Target, DNA mismatch repair protein MutS from Synechococcales (possibly a single domain): MLVVVHGHSGGVVPAVLEQALGALAEQRPAPVWVQPLTADPVALPPGERLLVVPLLLTPGSHARFDLPALRARLRTAGHEVVLLPFLGAWPAWLEHLHHLVATAGSGSVLHHPLRPGVADRYLSALSQRVERPLISEWTVDGAGGGPFPLALAPNRITAQLEDAGFEAPALLERPATRDLVFTLLRNLP

Starting design, a 63-residue minibinder: ARSRPDIALLAEMIFHMSIFLGGADDEETFEVFGISPDHFTPEELAEIDRRVKKQVEEYERRQ

This is the structural model for those sequences.
Amino acid sequence: MLVVVHGHSGGVVPAVLEQALGALAEQRPAPVWVQPLTADPVALPPGERLLVVPLLLTPGSHARFDLPALRARLRTAGHEVVLLPFLGAWPAWLEHLHHLVATAGSGSVLHHPLRPGVADRYLSALSQRVERPLISEWTVDGAGGGPFPLALAPNRITAQLEDAGFEAPALLERPATRDLVFTLLRNLP
Amino acid sequence: ARSRPDIALLAEMIFHMSIFLGGADDEETFEVFGISPDHFTPEELAEIDRRVKKQVEEYERRQ
């Protein structure tokens, strides 16, 4: 299993994610490798058969371009590769996200800006699925409470909301989300 | 089954992505989620198509 994560500058993996993936590796019969998209390619044994699991939430440039490029590079290196859709497409994830947004009582969901085009189709469908407007920009002078941050790990969105005085845990900082993601990954082929 | 549980899982996910988009066809579903037929061998594509078609037929019977 090759778990793909966005990562921070310099290929830094958030600690909450490293801990969850370390625990996963102890409970799976096949090895678990982690590839941050911001890092150089990880060393893999030659000829490994790979299930590539993208922990990404939206169809940004990473999901639409970097993942196909990663798959191609791995196949050129001699790997048999199956690339799964990004996590944000998974039915169990969408159900979990709907529940979290409803429980938080947020009026909207804040996401990183996406390139216009086919991503708008995903965002429209996501808005219907979670029963909330999706927004890419937010200011503190808005009415009501802060939006729900669509961020898997702490990032600029969660920091923006925290700086404005709102509780804005990243999704993997929530125990229920860590438990779901662990269960989903553990149960993969 | 065929000992390709990874392809079976992917086919199930493609079906659900189509439903999520409001019943999108394969071309639109693949475009939105960044999937290409080039990602698969002809044998894998045939298995994916067979499984997705079966799920669509079952879904339509339940409507």

The site centered on a largely hydrophobic stretch of the target from V82 to L94 and a helix bearing V118, R121 and Y122. The target's C-terminal P189 and several arginines, including R49, R64 and R71, bordered it. The binder lay against this surface mainly through helix 1, with further contacts from helix 2 and the following loop. Every structure and binding outcome described here was computed rather than measured.

## Trial 1: R4E

Binder R4, in helix 1, formed a salt bridge with target E80 but also sat near the like-charged R49. Taken alone, the R4E variant was predicted to bind less tightly than the starting design, which remained the current lead. The glutamate found no steady partner, and binder P5 lost contact with target P189. Reversing the charge probably cost more at E80 than it gained near R49.

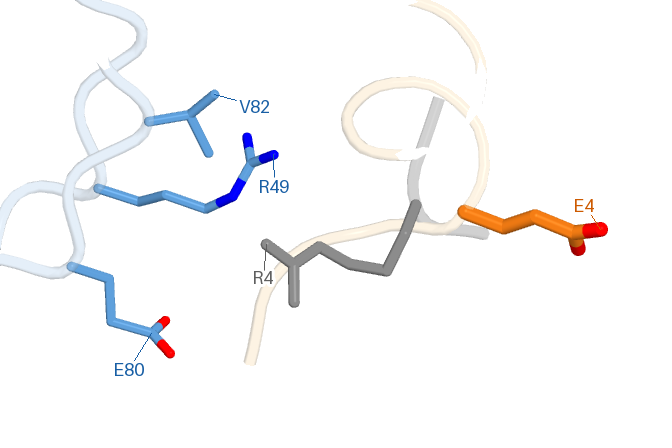
R4E beside target R49, E80 and V82, with the old side chain in gray, the new one in orange and target residues in blue. These views use one predicted model apiece and draw its polar contacts as dashes; the text follows the consensus of the predictions, so the two can differ.

## Trial 2: F33L

Binder F33, in helix 2, rested against target F86, A89 and Y122. In the F33L variant, the modelled hold on the target was stronger, and it became the current lead. Leucine lay against target P85 instead. Binder E31 gained a salt bridge and a backbone hydrogen bond to target R64, and binder V32 traded target R121 for P59, while binder M13 and M17 gave up some packing. The smaller side chain may have let helix 2 settle more favorably.

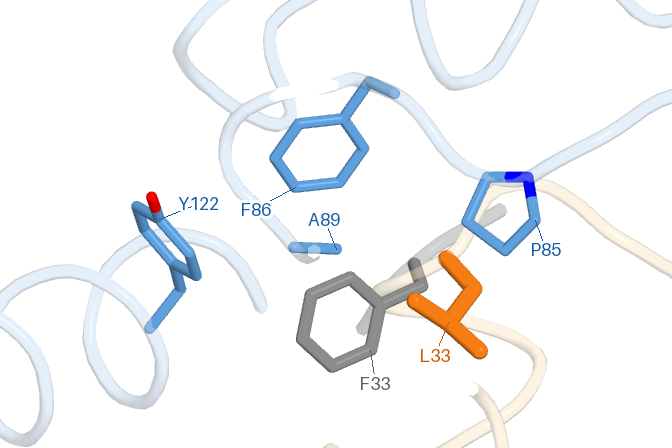
F33L with target P85, F86, A89 and Y122.

## Trial 3: D6I

Binder D6, in helix 1, touched target V82. In terms of predicted binding, D6I was an improvement over the current lead and was carried forward. Isoleucine reached both V82 and P189 on the target. Elsewhere, binder L21 met target Y122, and binder R4 no longer sat close to target R49. A branched hydrocarbon probably suited this nonpolar patch better than a carboxylate, which is costly to remove from water.

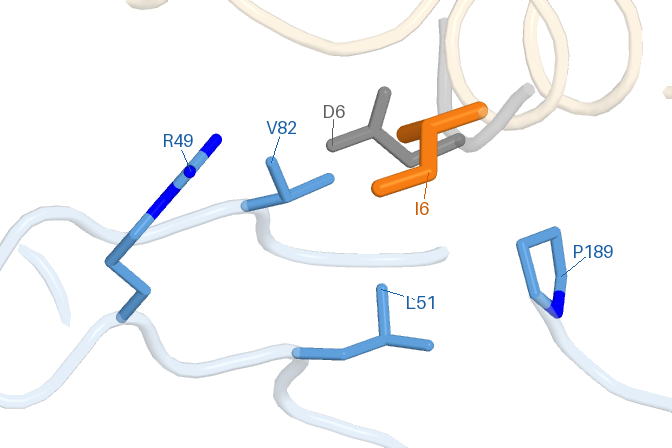
D6I with target R49, L51, V82 and P189.

## Trial 4: H39D

Binder H39, in the loop after helix 2, leaned on target R71 and made a backbone hydrogen bond to it. With H39D on the binder, computed affinity decreased relative to the current lead, so histidine stayed. Aspartate formed salt bridges with target R71 and R75 but lost the hydrogen bond. Binder M17 and L21 also left target Y122, and binder E31 lost its backbone bond to target R64. The new charge pairs apparently did not repay those losses.

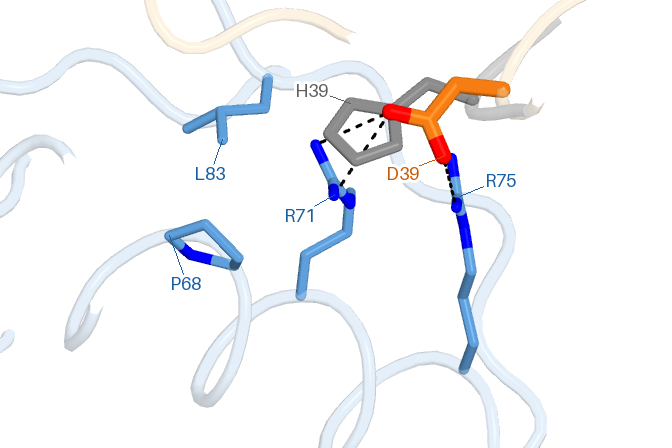
H39D with target P68, R71, R75 and L83.

## Trial 5: L21Y

Binder L21, at the end of helix 1, contacted target R121 and Y122 and made a backbone hydrogen bond to R121. Taken alone, L21Y was predicted to bind far less tightly than the current lead and was dropped. Tyrosine kept those contacts and added target A125, but binder M17 lost target Y122, and binder E31 lost target V118 and its backbone bond to R64. The bulky ring may have displaced its neighbors, though the contacts only partly explained so large a fall.

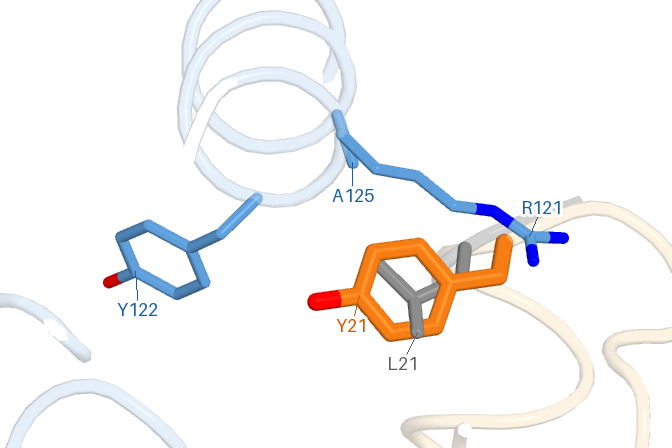
L21Y with target R121, Y122 and A125.

## Trial 6: D26E

Binder D26, in helix 2, had no lasting contact with the target. In the D26E variant, the predicted hold was essentially unchanged, and the current lead stood. Glutamate also stayed clear of the target, so lengthening the side chain while keeping its charge presumably mattered little.

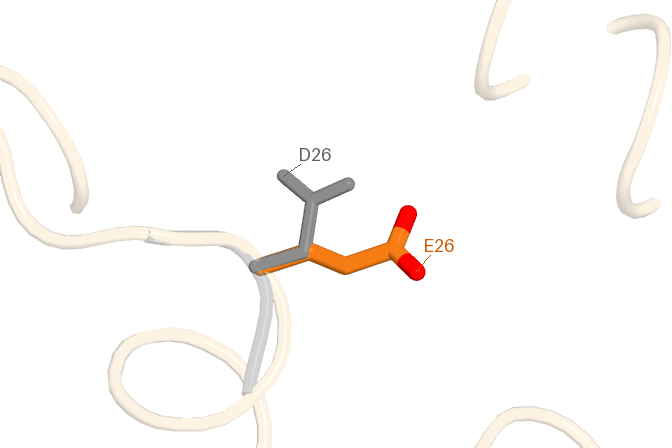
D26E, with no target residue near enough to be drawn.

## Trial 7: H16F

Binder H16, in helix 1, sat against target P91. In terms of computed binding, H16F was neither a clear gain nor a loss, and it was not kept. Phenylalanine retained P91 and extended to target L94. Either ring seemed adequate here, and the added contact brought no evident benefit.

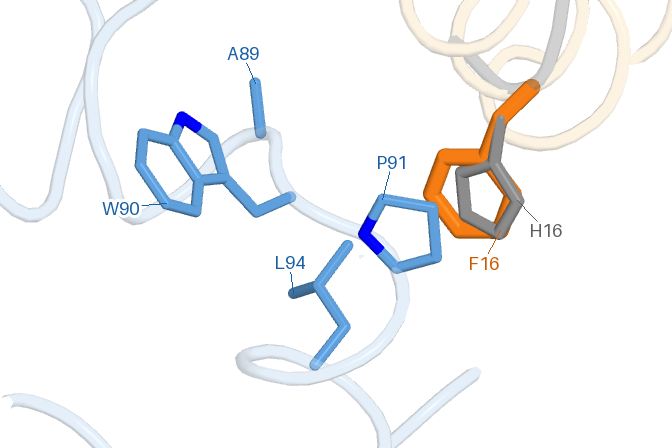
H16F with target A89, W90, P91 and L94.

## Trial 8: L33A

Binder L33, in helix 2, lay against target P85. With L33A, predicted affinity decreased relative to the current lead, and leucine was retained. Alanine still touched P85, and binder L9 gained target P189. However, binder M17 and L21 lost target Y122, and binder E31 lost its backbone bond to target R64. Together with trial 2, this suggested a preference for intermediate size, with alanine too small to support the surrounding interface.

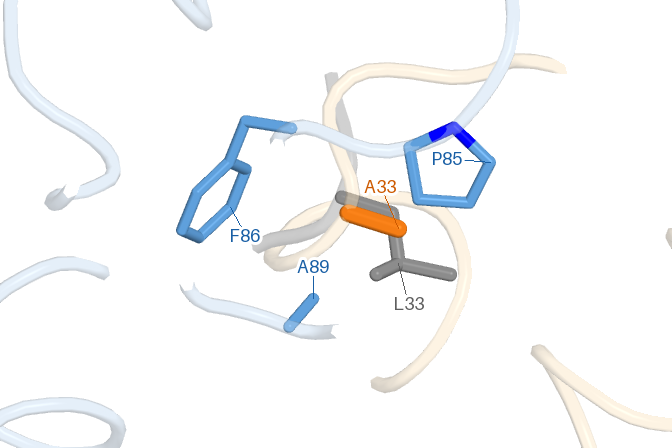
L33A with target P85, F86 and A89.

## Trial 9: P5M

Binder P5, early in helix 1, touched target P189. Taken alone, the P5M variant was expected to bind about as tightly as the current lead, which stayed in place. Methionine met the same residue and nothing more, so its extra length apparently went unused.

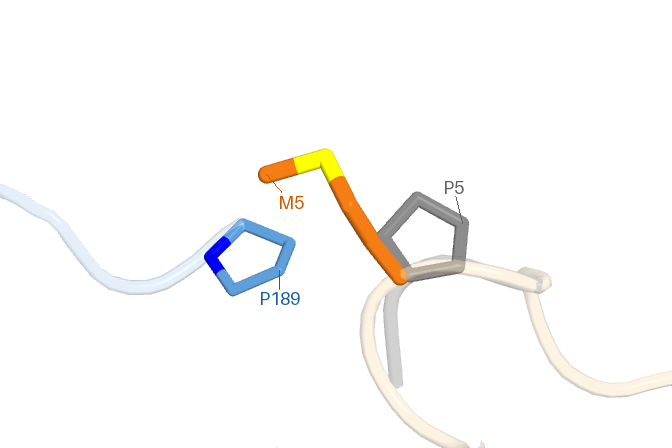
P5M with target P189.

## Trial 10: R2I

Binder R2, in the N-terminal loop, touched target V82 and hydrogen-bonded to the backbone of V81, while lying near the target's positive R71 and R75. In the R2I variant, the modelled hold was stronger, making it the current lead. Isoleucine kept only the V82 contact, and binder I6 shifted from target V82 to L51. Relief of charge repulsion probably outweighed the lost hydrogen bond.

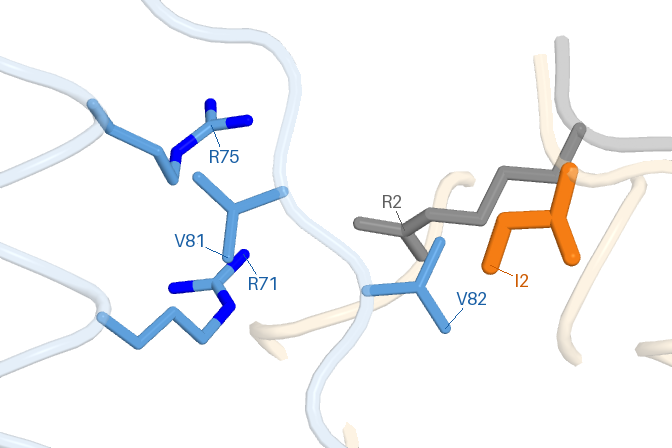
R2I with target R71, R75, V81 and V82.

## Trial 11: M13F

Binder M13, midway along helix 1, nestled against target P85 and W90. In terms of predicted binding, M13F was roughly level with the current lead and was not adopted. Phenylalanine kept both partners and added target P91. The patch seemed to accept a rigid ring as readily as a flexible hydrophobic chain.

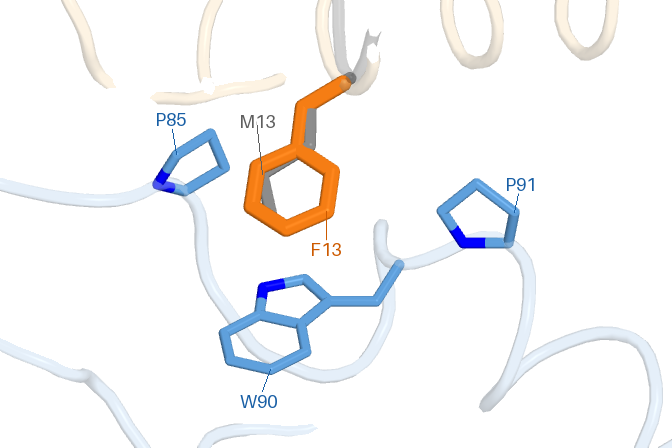
M13F with target P85, W90 and P91.

## Trial 12: E28H

Binder E28, in helix 2, lay along target R121 and formed a salt bridge with it. With E28H, computed affinity about matched that of the current lead, and glutamate stayed. Histidine only grazed R121. The salt bridge therefore appeared to contribute little, as is common for charge pairs that compete with water.

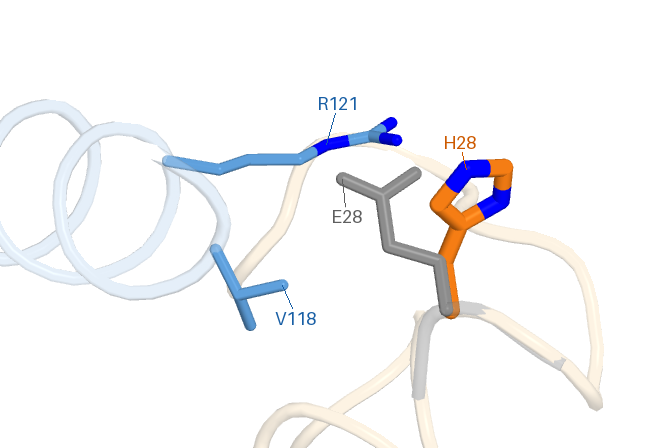
E28H with target V118 and R121.

## Trial 13: L10K

Binder L10, in helix 1, rested on target L84. Taken alone, the L10K variant was predicted to bind far less tightly than the current lead and was set aside. Lysine still touched L84 and added a hydrogen bond to the backbone of target L83, while binder P5 lost target P189. The likely cost was a charge partly buried against a hydrophobic surface, which the hydrogen bond could not offset.

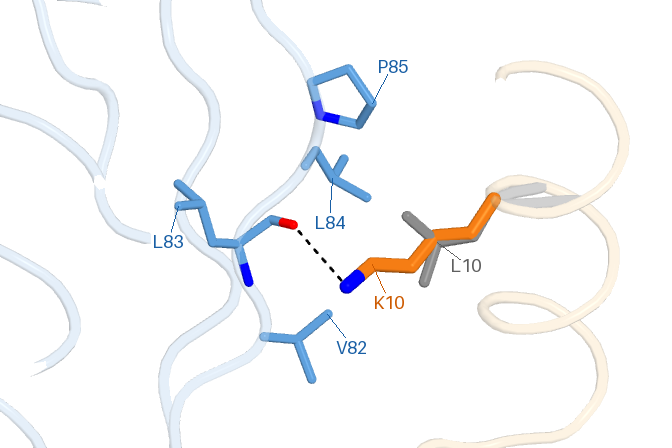
L10K with target V82, L83, L84 and P85.

## Trial 14: G22Q

Binder G22, in the loop after helix 1, made only glancing contact with target R121. In the G22Q variant, the computed hold was about the same, so the current lead was retained. Glutamine hydrogen-bonded to target Q128, but binder L21 lost target Y122. The gain and loss may have cancelled.

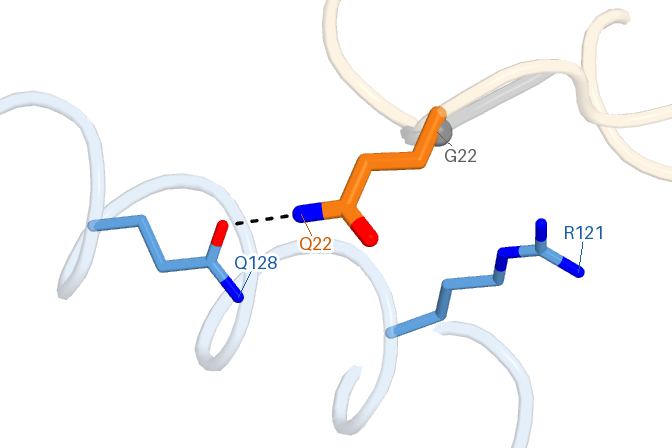
G22Q with target R121 and Q128.

## Trial 15: L9I

Binder L9, in helix 1, contacted target L84. In terms of modelled binding, L9I was neither an appreciable gain nor a loss, and leucine remained. Isoleucine touched target P189 instead, apparently exchanging one nonpolar contact for another of similar value.

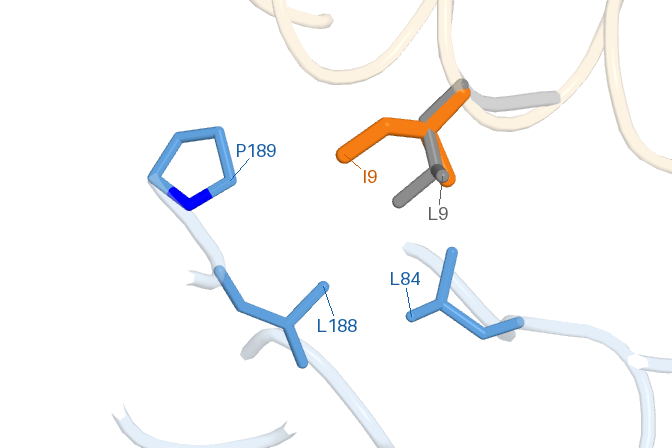
L9I with target L84, L188 and P189.

## Trial 16: E31Q

Binder E31, in helix 2, touched target V118 and held target R64 through a salt bridge and a backbone hydrogen bond. With E31Q, predicted affinity was close to that of the current lead, and the substitution was not carried forward. Glutamine preserved everything but the salt bridge, suggesting that the charge was dispensable.

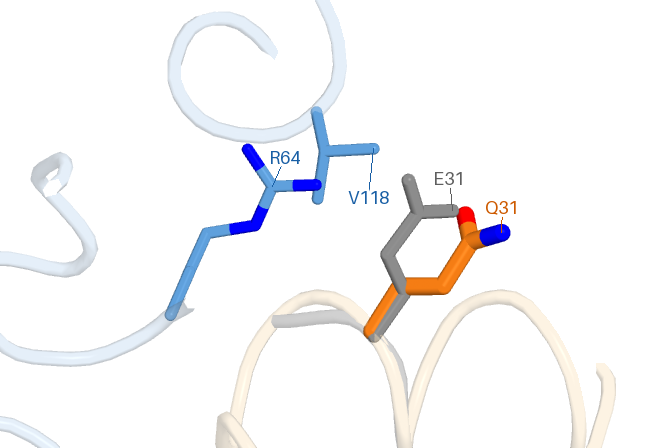
E31Q with target R64 and V118.

## Trial 17: F20W

Binder F20, late in helix 1, sat among target L94, Y122, A125, L126 and R129. Taken alone, the F20W variant was expected to bind less tightly than the current lead, so phenylalanine stayed. Tryptophan reached target P91 and kept L94 and R129, but lost Y122, A125 and L126. Binder L21 also left target Y122, and binder E31 lost its backbone bond to target R64. The larger ring probably could not sit in the same pocket.

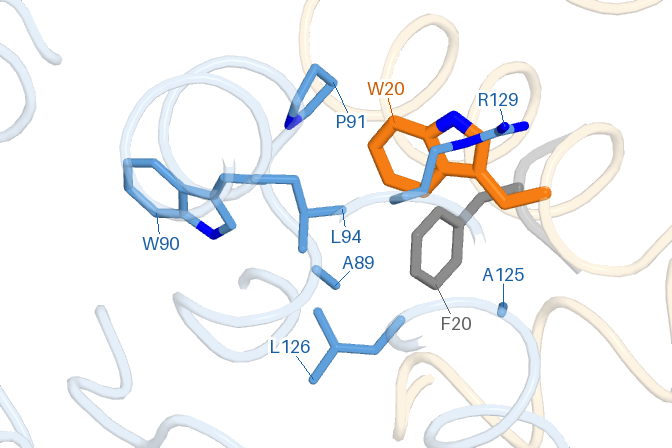
F20W with target A89, W90, P91, L94, A125, L126 and R129.

## Trial 18: L33F

Binder L33 still touched target P85, and this substitution restored the starting residue. In the L33F variant, the predicted hold was weaker, and the current lead stood. Phenylalanine regained target F86, A89 and Y122, while binder M17 and L21 lost Y122. Binder I6 moved from target L51 back to V82, and binder L9 and M13 gained some packing. The ring may have crowded helix 1 away from Y122, consistent with a preference for a medium-sized side chain.

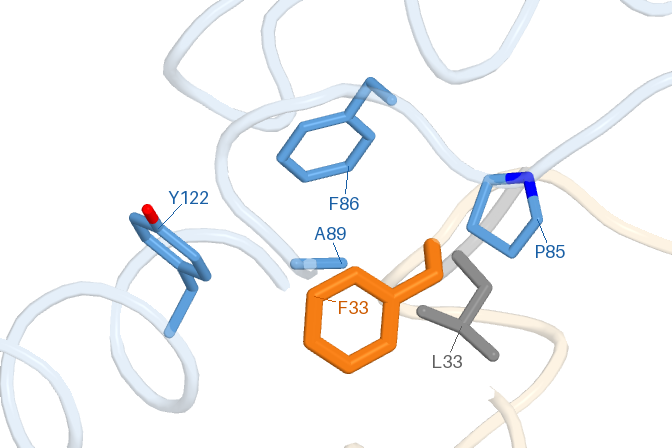
L33F with target P85, F86, A89 and Y122.

## The final design

The best design carried R2I+D6I+F33L and ranked far above the start in predicted binding, with a confidently modelled interface.

Final sequence: AISRPIIALLAEMIFHMSIFLGGADDEETFEVLGISPDHFTPEELAEIDRRVKKQVEEYERRQ

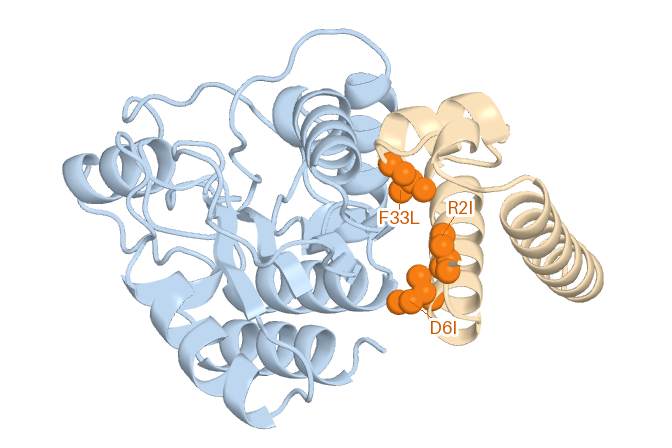
The whole final complex, with the target in pale blue, the binder in pale orange and the side chains of R2I+D6I+F33L as orange spheres.

## What the target wants

The predictions favored a hydrophobic face on binder helix 1, extended toward the N-terminus by isoleucines at positions 2 and 6 against target V82, L51 and P189. Binder L10 on target L84 appeared to need a nonpolar side chain. Size seemed to matter around target Y122 and P85, where the binder did best with phenylalanine at 20 and leucine at 21 and 33. Binder positions 5, 9, 13 and 16 each tolerated the hydrophobic alternative tried, without gain. Binder M17 and V32 also lined the interface but were never varied.

At the edges, the favored design kept backbone hydrogen bonds from binder L21, E31 and H39 to target R121, R64 and R71, respectively. Salt bridges were a poor guide: those from binder E28 and E31 were dispensable, and those added by H39D came with weaker predicted binding.

The predictions argued most strongly against lysine at binder position 10 and tyrosine at 21. They also disfavored arginine at 2, acidic residues at 4, 6 and 39, tryptophan at 20, and either alanine or phenylalanine at 33.